Tuning a nanobody against a DUF4440 protein

The target is a DUF4440 domain-containing protein from Alphaproteobacteria: MKIKNFFSQIIILLILLSPVKSTTLSEFEITKQLIWNKEIKIYKSRAESGLNYYINNTSQNYIGWPPGLEKPMGYDQLKLNQTKITFPNSEKIQLFFDNIVIEDNTAIIYYHTHRTVLPNGNKVNQRYHICHVWSKNKKNEWKLLGAMGRLVNSS

The starting nanobody, numbered sequentially rather than by an antibody scheme, is: QVQLVESGGGSVQAGGSLRLSCAASGTLGDIQSMGWFRQAPGKEREGVAALLTGDGSTYYADSVKGRFTVSLDNAKNTVYLQMNSLKPEDTALYYCAASTYVSVNDISPDYVKYWGQGTQVTVSA

Modelled complex:
């Protein structure tokens, strides 16, 4: 996590001394922010270094179903896709957090995206609903385990 | 609701510096980014700089990279824009903005949820 603690170290220190601005972040809020920051960095990294961050934060047991594929794809296909993406590129995407469920070592995050510029620079108006499943491994690392996305009709 | 109050605008000679401040108040829990937009006469409002509240990442318009710095003081809920090496083309009405979305590699006004009233920056030759 950030930065995780861009300010959380101050918050933790101040809990006993300054209750007005001091909040104890719940375990839920800490995990939510960690997962959301990982999602943001997946997309931010695409324009700068392709899929490297995505691959490094995805379980080897991953199975996902991106929009437009006839069947789900696994981790090996994700790694192969890195050879097909050009970077740096001009991609522009907006991310909108919707919801998250966290139980034990499992997190299911829901968000939507709006891509306005493709990696090749072409302007588009692509909107997707995304569901990602994250799992915490034995090393206490959150890794992407499953994914499903759907294209949202613009009309 | 969120209120954004800008201050620090004014007139300065080319090459000078100004620091804008934007104090945020209200229910800030859903805010994902804060930043600055500007609008020159006869032009569309454009993104200047933005900061993600989650990880502190910053974004800058190409025209201001290296000259402007956006920062956040979480204890005061205040975002700053330090503007150095000002040029006449930086003359504009500057708006503080807060958003509930994250924009990757772009600073778009279309999804800004809260705007300040604006503070004028005038840079003379």
């Amino acid at each position: 996590m950030k930065i995780k603690n861009f300010f959380s170290q101050i918050i933790i220190l101040l809990i006993l001394l300054s209750p007005v601005k001091s909040t104890t972040l719940s375990e839920f809020e800490i995990t939510k922010q960690l997962i959301w920051n990982k999602e943001i960095k997946i997309y931010k990294s695409r324009a700068e270094s392709g899929l490297n961050y995505y691959i490094n934060n995805t379980s080897q047991n991953y199975i996902g179903w991106p929009p437009g594929l006839e069947k789900p794809m696994g981790y090996d296909q994700l790694k192969l896709n890195q050879t097909k993406i050009t970077f740096p590129n001009s991609e522009k995407i907006q991310l909108f957090f919707d919801n998250i469920v966290i139980e034990d070592n499992t997190a299911i995050i829901y968000y939507h995206t709006h891509r306005t510029v493709l990696p090749n620079g072409n302007k588009v108006n692509q909107r997707y609903h995304i569901c990602h499943v994250w799992s915490k491994n034995k090393k206490n690392e959150w890794k992407l385990l499953g994914a499903m996305g759907r294209l949202v009709n613009s009309s | 609701q969120v209120q954004l109050v800008e201050s620090g605008g004014g007139s300065v000679q080319a090459g000078g510096s100004l620091r804008l401040s934007c104090a945020a108040s209200g229910t800030l829990g859903d805010i994902q980014s804060m930043g600055w937009f500007r609008q020159a006469p006869g032009k569309e409002r454009e993104g200047v700089a933005a900061l993600l509240t989650g990880d502190g990442s910053t974004y800058y318009a190409d025209s201001v990279k290296g000259r402007f710095t956006v920062s956040l003081d979480n204890a005061k809920n205040t975002v700053y824009l330090q503007m150095n090496s000002l040029k006449p083309e930086d003359t504009a009405l500057y708006y503080c903005a807060a958003s509930t979305y994250v924009s990757v590699n772009d600073i778009s006004p279309d999804y800004v949820k809260y705007w300040g009233q604006g503070t004028q920056v005038t840079v003379s030759a």

Every structure and binding outcome here is a computed prediction; nothing was measured.

Is G56W/V104W/Y111M predicted to impair binding? The binder's Gly56, in CDR2, has no steady contact. In CDR3, Val104 packs against target Tyr43 and Lys44 and pairs backbones with Ile93, while Tyr111 rests on Gln94 and Phe96 and hydrogen-bonds to His114. Yes, predicted binding is badly impaired. No reliable complex emerges. Tryptophan may be too bulky at 104, but the three effects can't be separated.

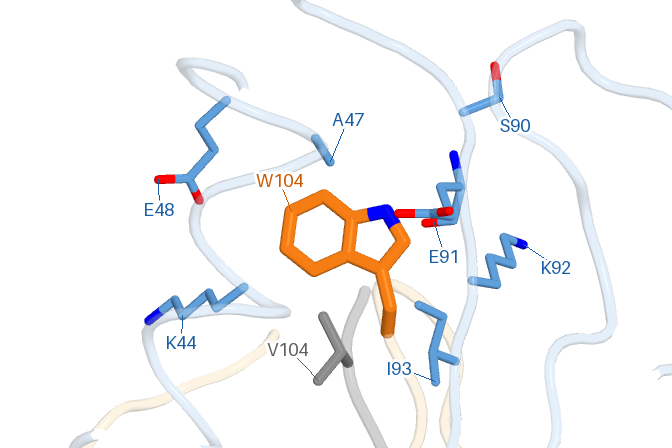
V104W laid onto the earlier pose near target Lys44 and Ile93, with the old side chain gray, the new one orange and target residues blue. Here and below, any dashes link polar atoms that lie close in one sampled model; the text follows the consensus of the predictions, so the two can differ.

Does N105P/S108L make a weaker binder in the model? In CDR3, Asn105 hydrogen-bonds to the backbone of target Glu91, and Ser108 has no consistent partner. Yes, much weaker, with no dependable pose. Proline removes the side-chain amide and constrains the backbone, though Leu108 may also contribute.

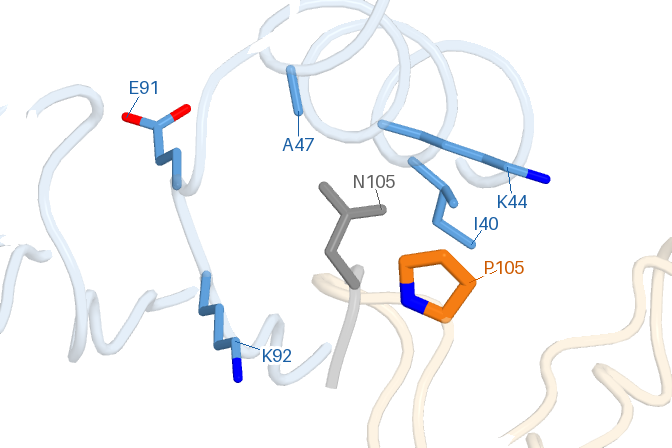
N105P laid onto the earlier pose near target Glu91 and Lys92.

What should Q32W/G54P/S57G do to target engagement? Gln32, in CDR1, hydrogen-bonds to target Trp36. In CDR2, Gly54 grazes Gln33 and Asn37, and Ser57 brushes Lys44. Engagement is probably weaker. The binder's placement becomes uncertain, perhaps because the Gln32 bond is lost or CDR2 changes shape.

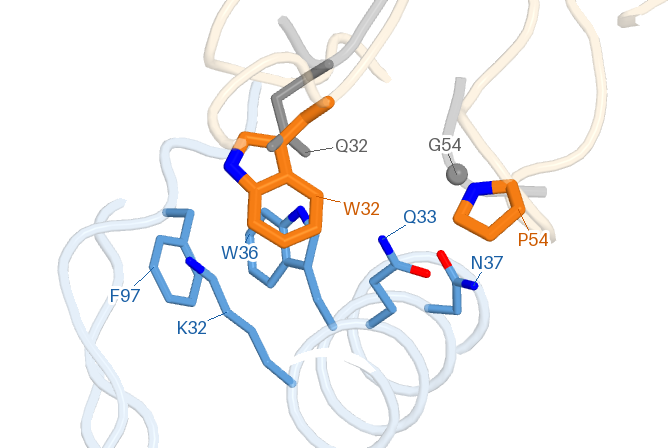
G54P and Q32W beside target Gln33, Trp36 and Asn37.

Is G54Q/N105M expected to enhance or reduce affinity? It replaces the glycine skimming target Gln33 and Asn37 and the asparagine bonded to Glu91. A large reduction is expected, and no convincing pose appears. Methionine can't donate asparagine's side-chain hydrogen bond, a plausible cause, although Gln54 isn't tested alone.

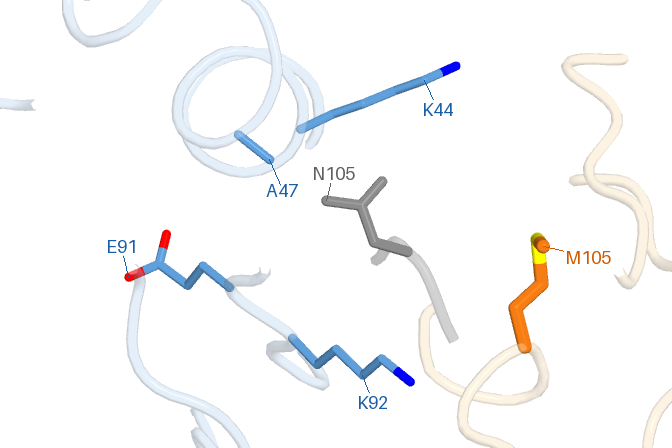
N105M laid onto the earlier pose near target Glu91 and Lys92.

Can I order N105Y/Y111F without expecting to lose binding? Asn105 holds the target's Glu91 backbone, and Tyr111 contacts Gln94, Phe96 and His114. No, binding likely drops sharply. The model finds no trustworthy arrangement. Phenylalanine keeps the ring but loses the hydroxyl, and tyrosine is far larger than asparagine, so both hydrogen bonds may be gone.

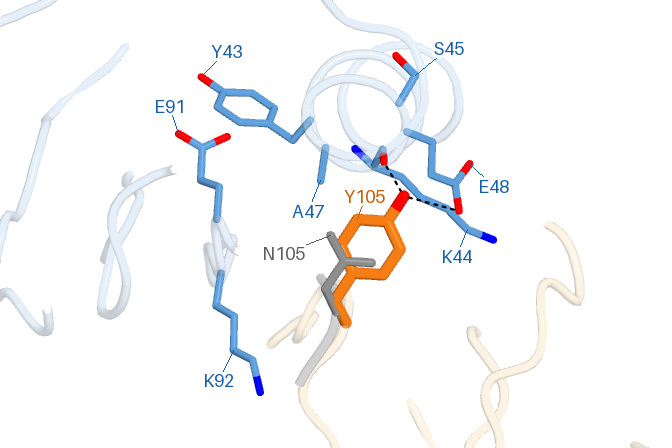
N105Y among target Lys44, Glu91 and Lys92.

Does G56M/N105K/Y111W impair modelled binding? Gly56 has no regular partner, while Asn105 and Tyr111 bond to target Glu91 and His114, respectively. Yes, severely, and the pose is unresolved. Lysine and tryptophan can both donate hydrogen bonds, so geometry may matter as well as polarity, though no single substitution can be blamed.

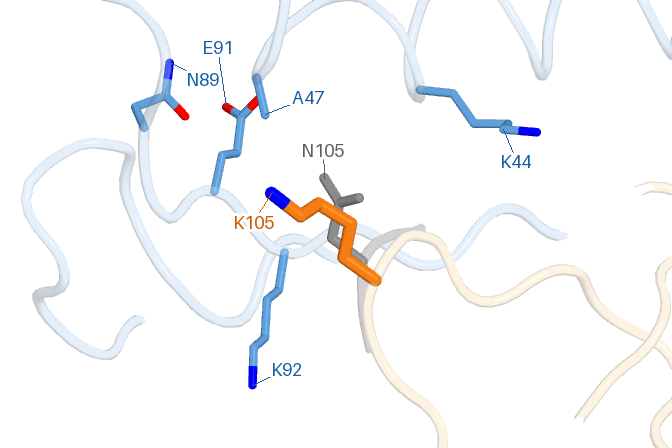
N105K near target Glu91 and Lys92.

Does S103L/V104I make a weaker binder in the prediction? Ser103, in CDR3, only grazes target Ile93 and Gln94. Val104 lies against Tyr43 and Lys44, its backbone bonded to Ile93. No, a stronger one, and this design becomes the running best. Leu103 packs against Gln94, and Ile104 keeps valine's contacts. The binder's Ser57 also gains a hydrogen bond to Lys44, and its Val102 now meets Trp36. Together, the larger aliphatic side chains probably fill the interface better while preserving the backbone pairing.

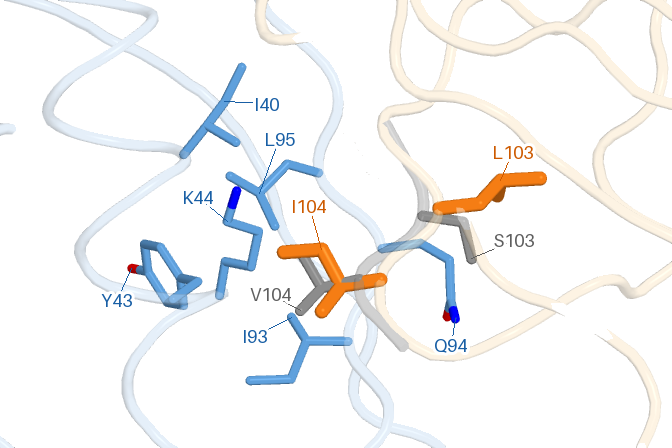
V104I and S103L with target Tyr43, Lys44, Ile93 and Gln94.

How is L52Q/S57W/D106A predicted to affect engagement? Leu52, in CDR2, lightly touches target Ile40 and Lys44, and Ser57 packs and bonds with Lys44. Asp106, in CDR3, leans on Lys92 and hydrogen-bonds to Gln94. Engagement is probably much weaker, with no credible pose. Losing two polar contacts could explain it, as could crowding by the tryptophan.

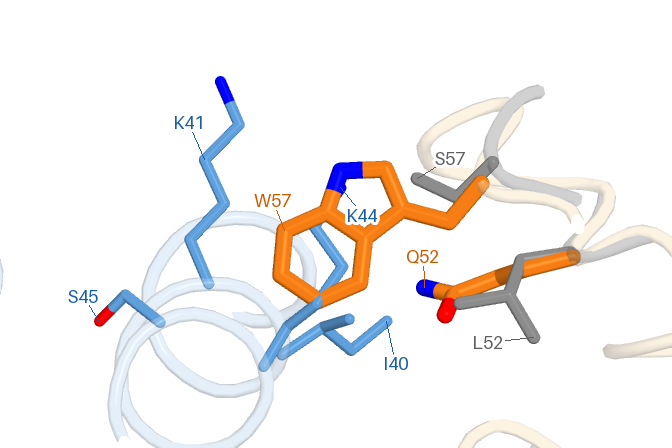
S57W and L52Q laid onto the earlier pose near target Ile40 and Lys44.

Is N105S alone expected to raise or lower affinity? Asn105 still hydrogen-bonds to the target's Glu91 backbone. Affinity is expected to fall steeply. No reliable complex forms even with this small polar replacement. Since proline, methionine, tyrosine and lysine also appear only in much weaker designs, the position probably needs asparagine's particular reach and amide geometry.

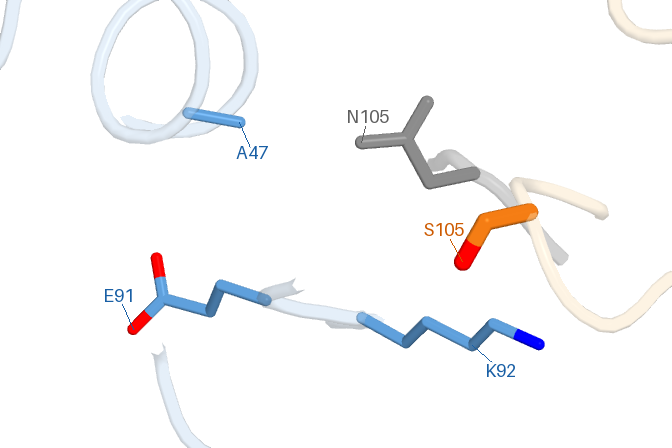
N105S laid onto the earlier pose near target Glu91 and Lys92.

Can I order L52I/G54L/Y101P and expect to keep binding? Leu52 has only glancing contact with target Ile40 and Lys44, as does Gly54 with Gln33 and Asn37. Tyr101, in CDR3, packs against Gln94 and Phe96. Yes, binding should improve, and all three substitutions join the running best. Ile52 settles on Ile40, Leu54 on Asn37 and Pro101 on Phe96. The pose shifts: Ile104 adds packing with Ile93 and Leu95, while Tyr111 gains packing with Phe96 and loses a hydrogen bond to Gln94. Closer CDR2 contact with the target helix may help, but the credit belongs to the group.

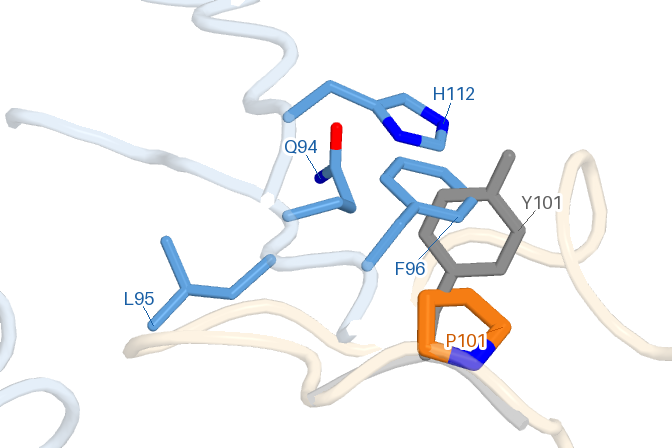
Y101P beside target Gln94, Leu95 and Phe96.

Is P101I/V102M predicted to impair binding? Pro101 rests on target Phe96. Val102 packs against Trp36 and Ile40 and pairs backbones with Leu95. Yes, predicted binding suffers greatly, and the pose becomes unreliable. Methionine may overfill valine's space, or the loop may miss proline's rigidity.

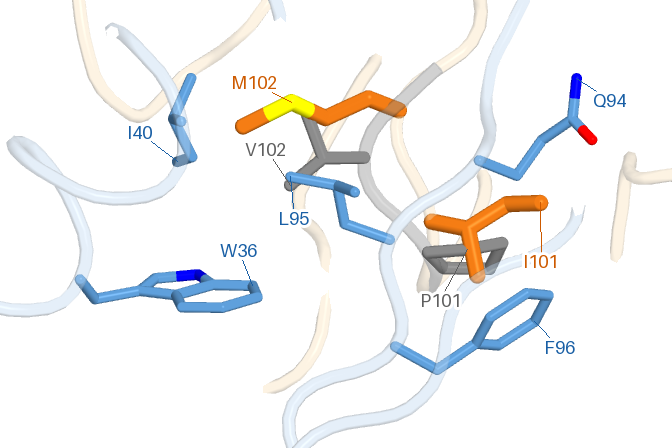
V102M and P101I laid onto the earlier pose near target Trp36, Ile40 and Phe96.

Does V102L by itself make a weaker binder in the model? Val102 sits between the target's helix, at Trp36 and Ile40, and its strand, at Leu95. Yes, far weaker, with no settled pose. Leucine, like methionine, is longer than valine and lacks its strand-favoring beta branch, which suggests a tight site that selects for shape.

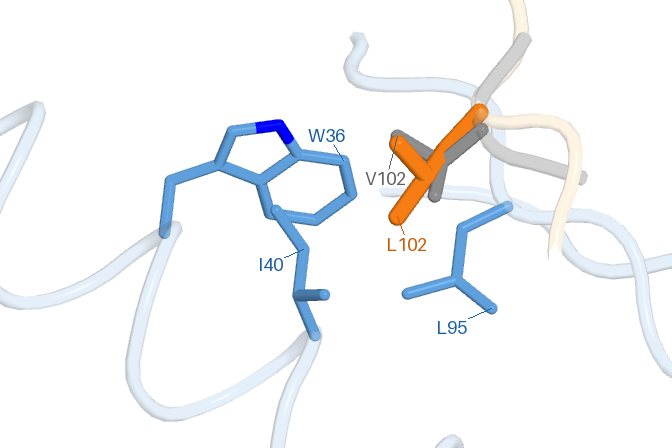
V102L with target Trp36, Ile40 and Leu95.

What is D55N likely to do to engagement? Asp55, in CDR2, forms a salt bridge with target Lys44. Engagement is probably stronger, making this the running best. Asn55 hydrogen-bonds to Asn37 instead, and the binder's Thr58 gains a backbone hydrogen bond with Lys44. Unlike aspartate, asparagine can both donate and accept hydrogen bonds, and the new pair apparently outweighs the exposed salt bridge.

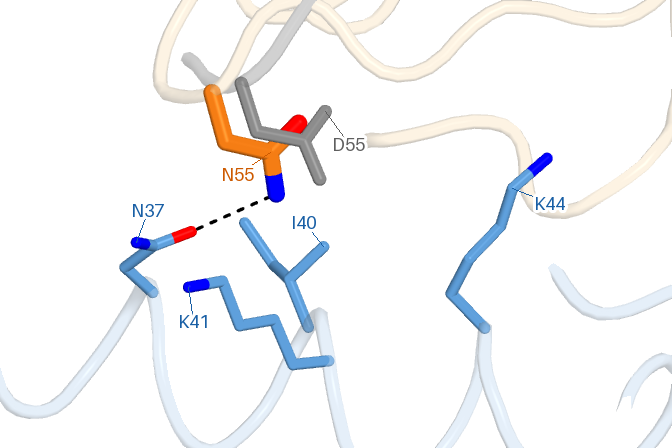
D55N near target Asn37 and Lys44.

Is N55L expected to be affinity-enhancing or affinity-reducing? Asn55 hydrogen-bonds to target Asn37. It is expected to be reducing. Leu55 packs against Ile40 and Lys41, but that seemingly doesn't repay the lost polar contact.

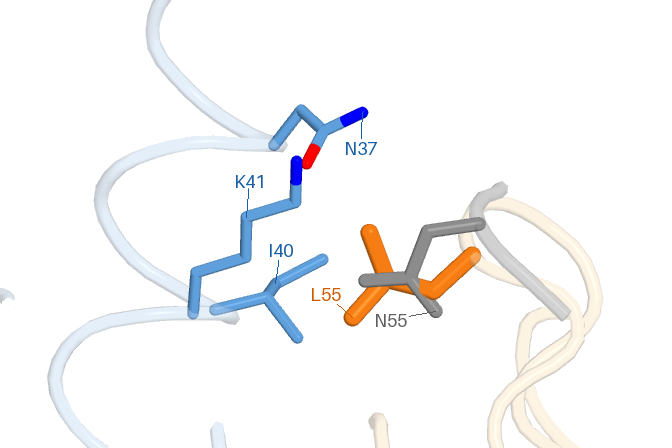
N55L with target Asn37, Ile40 and Lys41.

Can I order L54M without a predicted loss of binding? Leu54 lies against target Gln33, Trp36 and Asn37. Yes, binding should hold about steady, so the running best keeps leucine. Met54 retains those contacts and reaches Ile40 too, without clear benefit. This patch seems to accept either hydrophobic side chain.

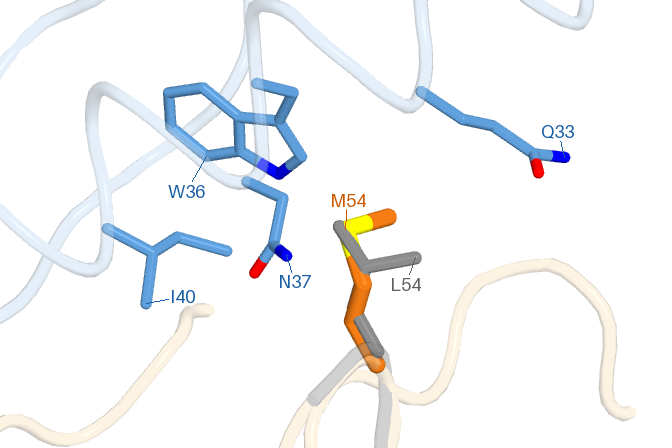
L54M against target Gln33, Trp36, Asn37 and Ile40.

Does G56V/Y59R impair computed binding? In CDR2, Gly56 has no steady contact, and Tyr59 hydrogen-bonds to target Lys92. Yes, computed binding is impaired. Neither new residue finds a lasting partner. Thr58 loses its bond with Lys44, and Asn105 gives up bonds with Lys44 and Lys92 while regaining the Glu91 backbone. Arginine may be repelled by the lysines, or valine may distort the loop.

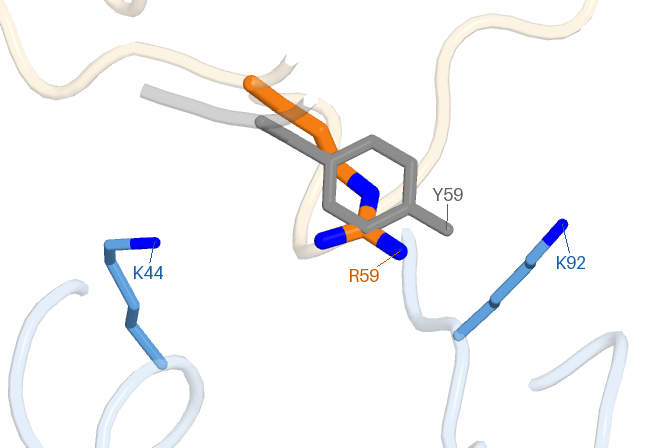
Y59R near target Lys44 and Lys92.

The best design overall carries L52I/G54L/D55N/Y101P/S103L/V104I. Its interface is modelled with confidence, and it is predicted to bind far better than the start: QVQLVESGGGSVQAGGSLRLSCAASGTLGDIQSMGWFRQAPGKEREGVAALITLNGSTYYADSVKGRFTVSLDNAKNTVYLQMNSLKPEDTALYYCAASTPVLINDISPDYVKYWGQGTQVTVSA

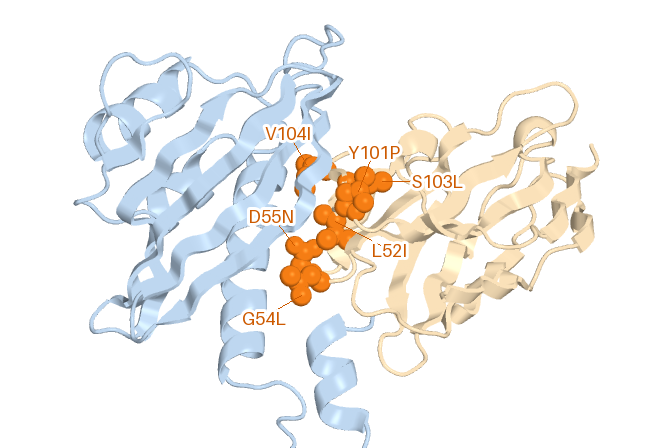
The final complex, with the target pale blue, the binder pale orange and side chains changed from the start as orange spheres.

The predictions favor a CDR3 that pairs backbones with the target strand at Ile93 and Leu95 and packs against the neighboring helix. That means valine at 102, isoleucine at 104 and asparagine at 105, which ends up bonded to target Lys44 and Lys92. Pro101 and Leu103 cover target Phe96 and Gln94, though neither is tested alone. Along the helix, the favored CDR2 has isoleucine at 52, leucine or methionine at 54, and asparagine at 55.

The predictions also favor keeping the binder's polar contacts from Gln32, Tyr59, Asp106 and Tyr111, and small residues at 56 and 57, although that evidence comes from combined substitutions. The clearest things to avoid are a longer side chain at 102, replacing Asn105, and trading Asn55's hydrogen bond for hydrophobic packing.